The target is a HypC/HybG/HupF family hydrogenase formation chaperone from Actinomadura.

Target sequence: MCLEQVGRVVTTGDGRAVVARGKARAVVSLVILTLEGVPVVSGDWLVMHSGIAVRKISAEEAAGMAAVRDGAGGRRP

Starting minibinder: HNFSFFEKKILRRKLKKIKKELKEIVYRIIEAKSEGNLMEIIDEPYEEISNIEERLEKLREEEEEPDEELELVLKIVRFLKQALIDYKEEHQ

A model of the two together, with the target as the first chain:
């Protein structure tokens, strides 16, 4: 079962990104974002499925997703 | 010179369509992996990507000089083909 995951870009290169997910790092493909012409740089937040980045999201959206997952509190925009 | 300009506009349009087709194929792959049935259907996206590769190679032959966008899309196509081959070998 594949779950939607969020990570923050550490580095990019060769159509891939190394993303941080907590203490771990993972390599994801940027194929979809590249086809869409969406630039990706260090510090960006990505939503990923099955090792492929599918969306670039804002820091606010990423924080909201983390809060829902942890049960940590209030609503955000 | 005018002929080259119009040929480049046609190329941009064809590449835009191909990029949209590729994106749709990638989402179908993601969905199939999520549902646990990619191996059941894996030959279909592989064949679609291979057909796109042939279209891209014909477009490249028609160009008198390298096109950066075309080369990028072709690189993506070859990456996707290899990823599907690797997936098949891992899940046989």
């Amino acid at each position: 079962m594949c779950l939607e995951q969020v990570g923050r870009v550490v580095t990019t290169g060769d159509g891939r990104a190394v993303v941080a997910r907590g203490k771990a790092r993972a390599v994801v493909s940027l194929v979809i974002l590249t086809l869409e012409g969406v630039p990706v740089v260090s510090g960006d937040w990505l939503v990923m499925h099955s090792g492929i980045a599918v969306r670039k999201i804002s820091a606010e959206e990423a924080a909201g997703m983390a809060a829902v997952r942890d049960g940590a509190g209030g609503r955000r925009p | 010179h005018n002929f080259s300009f119009f040929e480049k506009k046609i190329l941009r349009r064809k590449l835009k369509k191909i990029k949209k087709e590729l994106k749709e194929i990638v989402y179908r792959i993601i969905e199939a992996k999520s549902e646990g049935n990619l191996m059941e259907i894996i030959d279909e996206p592989y064949e679609e990507i291979s057909n796109i590769e042939e279209r891209l190679e014909k477009l490249r032959e028609e160009e008198e000089e390298p096109d950066e966008e075309l080369e990028l899309v072709l690189k993506i196509v070859r990456f996707l083909k290899q990823a599907l081959i690797d997936y098949k070998e891992e899940h046989q």

Every structure here is computed, and every verdict on binding comes from a prediction rather than a measurement.

## Candidate 1: H1N+V26L

Binder V26, on helix 1, rests against target I32, while H1 has no lasting contact. What does H1N+V26L do?

It is predicted to strongly destabilize the complex. L26 reaches target V31 as well as I32, and binder K19 gains a hydrogen bond to the target's L35 backbone, so the contacts don't explain the drop.

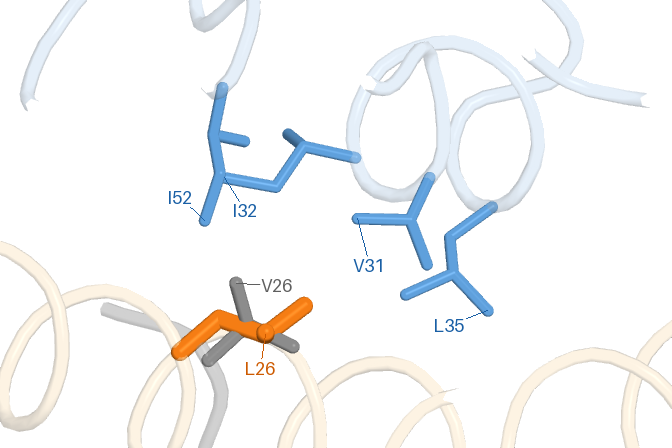
V26L, with the old side chain gray, the new one orange, and target V31, I32, L35 and I52 blue. The close-ups each come from a single predicted structure, whose polar contacts are dashed; the text goes by what most predictions agree on, which may be fewer bonds.

## Candidate 2: K23W+F79Q

Binder K23 touches target I32 and forms a salt bridge with E36, while F79 grazes target R16 and S29. How does K23W+F79Q fare?

It scores far below the baseline and cannot be placed reliably on the target. Tryptophan cannot form the salt bridge, which may contribute.

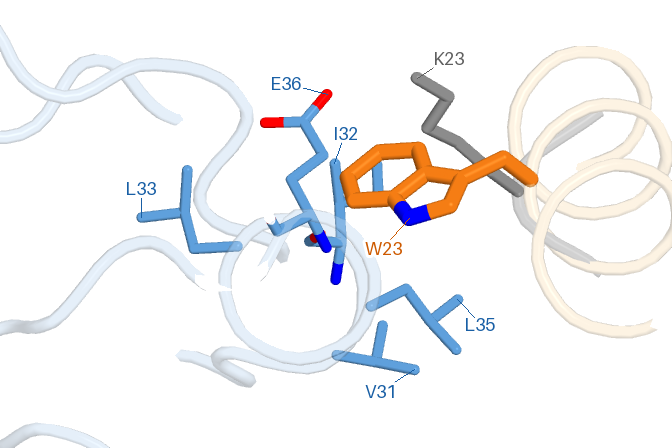
K23W overlaid on the baseline pose, near target I32, L35 and E36.

## Candidate 3: K23R+K33E

Binder K23 pairs with target E36, and K33 hydrogen-bonds to the backbone of target S50. What if both lysines change, in K23R+K33E?

The predicted effect is strongly negative. R23 touches target E36 but loses the salt bridge and the I32 contact, while E33 hydrogen-bonds to target S50 without the backbone link. Positive charge alone apparently doesn't secure the bridge.

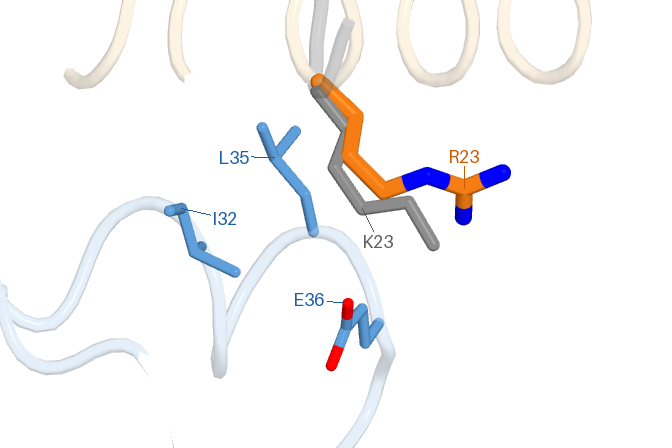
K23R beside target I32, L35 and E36.

## Candidate 4: L22K+Y27F+K33Y

Binder L22 meets target L35, Y27 meets target I32 and V54, and K33 holds target S50. What comes of L22K+Y27F+K33Y?

The trio is predicted to be highly damaging, and no convincing arrangement emerges. A charge beside greasy target L35 could be costly, as could losing the lysine at 33.

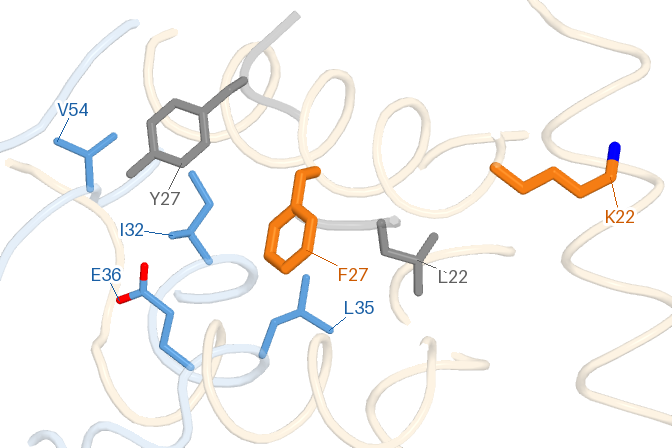
Y27F and L22K overlaid on the baseline pose, with target I32, L35, E36 and V54.

## Candidate 5: L22I+K23E+I76M

Binder L22 and I76 share target L35, I76 also touches target T34, and K23 bridges to target E36. Where does L22I+K23E+I76M land?

It scores far below the baseline, with its placement uncertain. E23 would face the target's E36, making charge repulsion a plausible contributor.

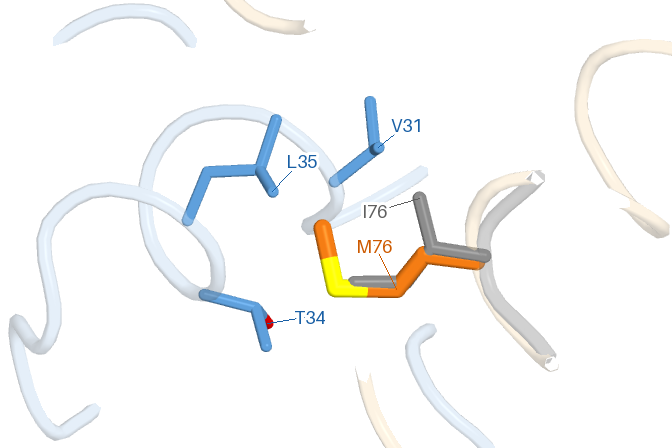
I76M overlaid on the baseline pose, with target V31, T34 and L35.

## Candidate 6: L22T+I49F

Binder L22 leans on target L35, whereas I49, on helix 2, has no regular target partner. What about L22T+I49F?

The pair is predicted to be beneficial and becomes the baseline. T22 keeps target L35, F49 stays out of the interface, and binder I76 gains target V31. The helices may settle differently, though neither edit can be credited alone.

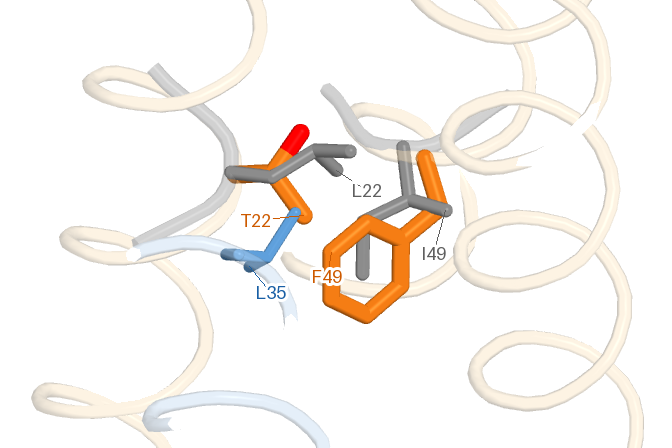
L22T and I49F, with target L35.

## Candidate 7: V26L+D67S+E89K

Binder V26 now touches target V31 and I32, while D67 and E89 lack lasting contacts. How does V26L+D67S+E89K compare?

It is predicted to be strongly deleterious, although L26 keeps the same partners. Both candidates carrying V26L fall sharply, suggesting that the larger leucine fits poorly, but it is never tested alone.

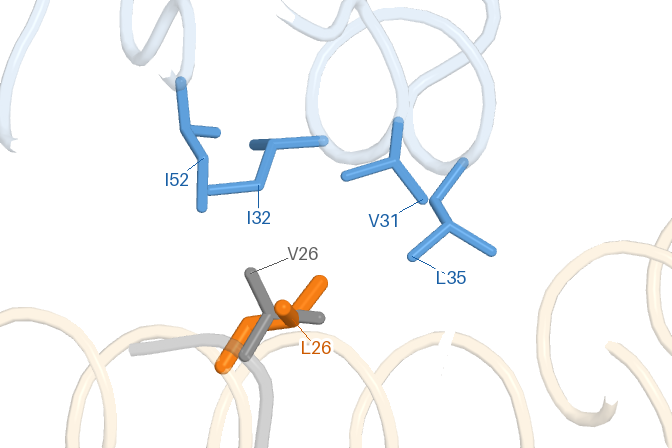
V26L among target V31, I32, L35 and I52.

## Candidate 8: I42V+E63Q

Neither binder I42, on helix 2, nor E63, in a loop, steadily touches the target. Does I42V+E63Q matter?

It is predicted to be about neutral, and the baseline stays. Both replacements are conservative and remain outside the interface, which probably explains why.

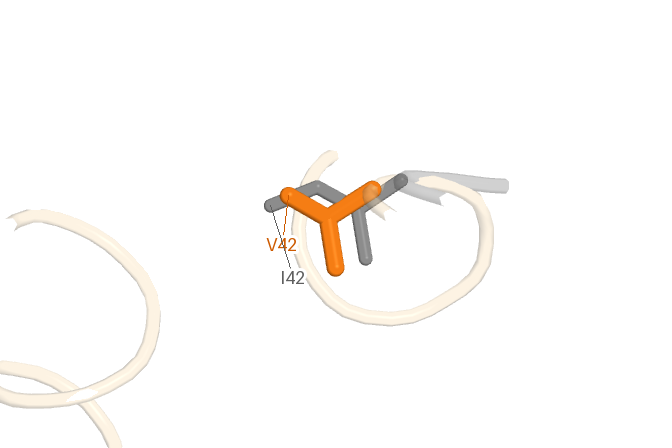
I42V, with no target residue near enough to draw.

## Candidate 9: K33V+I76W

Binder K33 bonds to the backbone of target S50, and I76, on helix 3, covers target V31, T34 and L35. What follows from K33V+I76W?

The predicted effect is sharply negative. W76 adds target G15 and L30, but V33 only brushes target S50. The lost hydrogen bond may outweigh the added surface, or tryptophan may be too bulky.

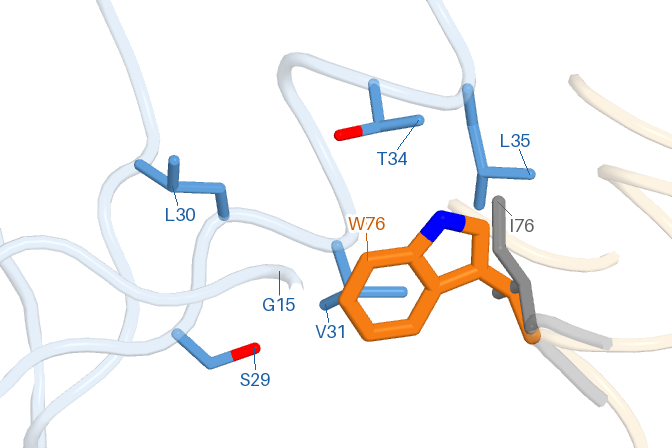
I76W with target G15, S29, L30, V31, T34 and L35.

## Candidate 10: Y27R+L72G

Binder Y27 lies against target I32, and L72 against target T34. How does the complex respond to Y27R+L72G?

The edits are predicted to destabilize it severely, leaving no dependable model. Arginine brings charge to a hydrophobic contact, and glycine removes a side chain and tends to loosen helices. Either could be responsible.

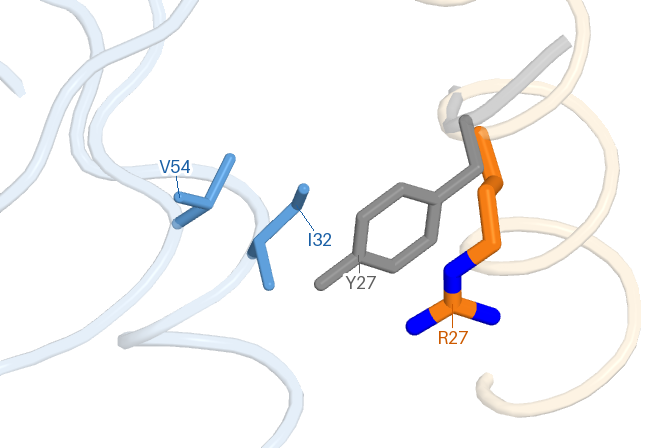
Y27R overlaid on the baseline pose, with target I32 and V54.

## Candidate 11: L72V+I76K

Binder L72 and I76 share target T34, with I76 also reaching target V31 and L35. What does L72V+I76K bring?

This candidate scores far below the baseline, and its docking is unresolved. A likely cost is lysine's charge among the target's nonpolar side chains.

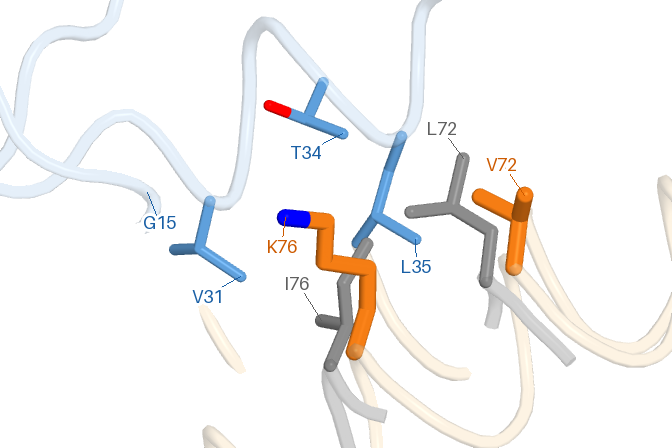
I76K and L72V overlaid on the baseline pose, with target G15, V31, T34 and L35.

## Candidate 12: Y27P+L72F

What happens when Y27P+L72F replaces the binder residues that touch target I32 and T34, respectively?

The combination is predicted to be very damaging, with no trustworthy bound geometry. Proline probably disrupts helix 1, so little can be concluded about F72.

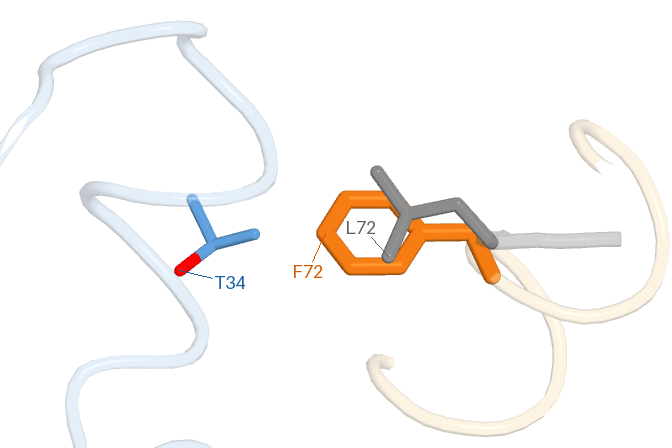
L72F overlaid on the baseline pose, beside target T34.

## Candidate 13: Y27V+K33R

Binder Y27 contacts target I32, and K33 bonds to target S50. Where does Y27V+K33R leave things?

It scores far below the baseline, and the binder's position is unclear. Valine may lack tyrosine's reach, or arginine's broad tip may not reproduce lysine's hydrogen bond.

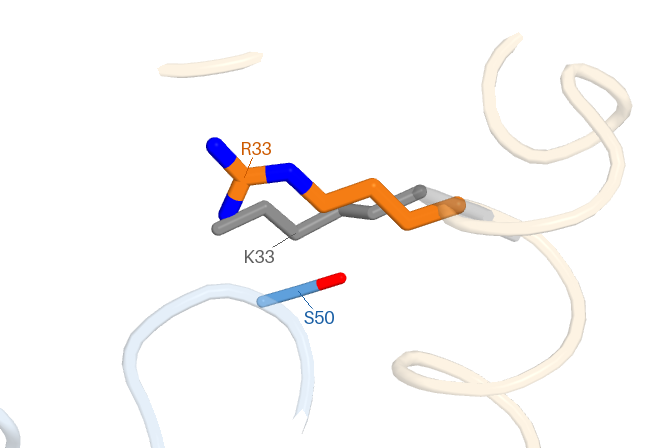
K33R overlaid on the baseline pose, beside target S50.

## Candidate 14: F5E+R12S+F79D

In the baseline, binder F5, R12 and F79 make no persistent target contact. What is the effect of F5E+R12S+F79D?

It is predicted to stabilize the complex, and all three edits carry forward. None of the new residues engages the target, and binder I76 loses target V31, so the contacts don't explain the gain. A more negative, less greasy binder surface might help.

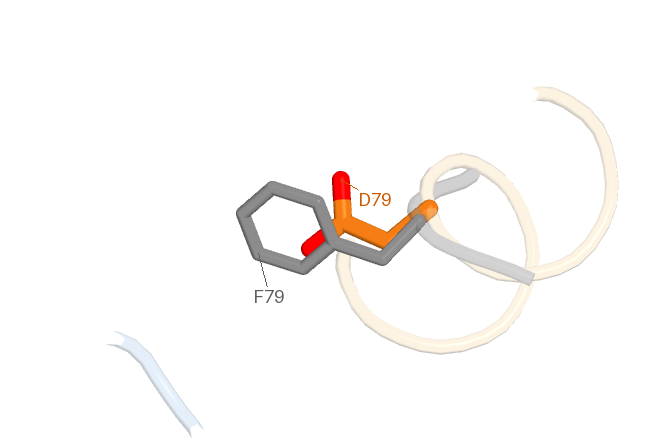
F79D, with no target residue close enough to show.

## Candidate 15: V26A+I30V+L80N

Binder V26 touches target V31, I32 and I52, I30 meets target H49 and I52, and L80 meets target V31. How does V26A+I30V+L80N do?

It is predicted to be severely deleterious, and no reliable complex is modelled. Each edit removes nonpolar surface, probably hollowing out the interface.

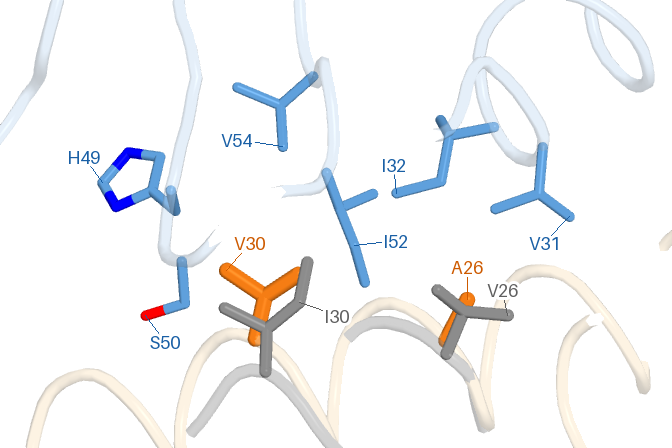
I30V and V26A overlaid on the baseline pose, near target V31, I32, H49 and I52.

## Candidate 16: K19I+I30Q+S34Q

Binder K19 touches target L35 and bonds to its backbone, I30 sits against target H49 and I52, and S34 skims target M1, H49 and S50. What does K19I+I30Q+S34Q change?

The predicted effect is strongly negative. Q30 hydrogen-bonds to target H49, Q34 bonds to target S50 and touches C2 and H49, and binder K23 gains target L35. However, I19 loses the backbone bond and Q30 loses target I52. The new polar bonds may not repay those losses and the cost of shedding water.

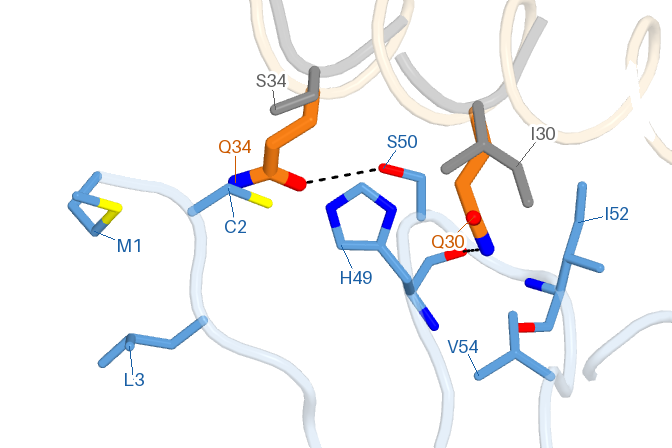
I30Q and S34Q near target C2, H49, S50 and I52.

## The resulting design

The best design is candidate 14, which carries F5E+R12S+L22T+I49F+F79D. It scores far above the start, and its interface is predicted with confidence.

Final sequence: HNFSEFEKKILSRKLKKIKKETKEIVYRIIEAKSEGNLMEIIDEPYEEFSNIEERLEKLREEEEEPDEELELVLKIVRDLKQALIDYKEEHQ

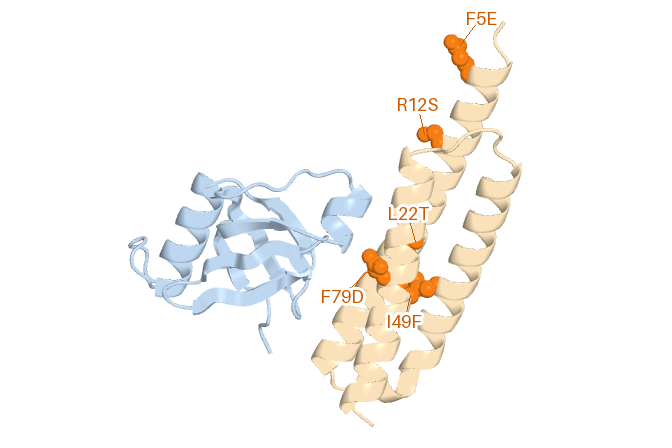
The final complex, with the target pale blue, the binder pale orange, and side chains that differ from the start as orange spheres.

## What this target wants

The predictions favor a hydrophobic center. On binder helix 1, compact V26, aromatic Y27 and aliphatic I30 cover target V31, I32, H49 and I52. On helix 3, aliphatic L72, I76 and L80 cover target V31, T34 and L35. Around this center, they favor lysines: K19 for the target's L35 backbone, K23 for its E36, and K33 for its S50 backbone. Binder position 22 accepts a small threonine, at least alongside F49.

Because edits always come in groups, these preferences are inferences. They argue against adding charge to the center, shrinking or enlarging its side chains, putting proline or glycine in the contact helices, and replacing those lysines. Extra contacts alone are a poor guide, and the predicted gains come from candidates that leave the interface nearly intact and mostly edit outside it.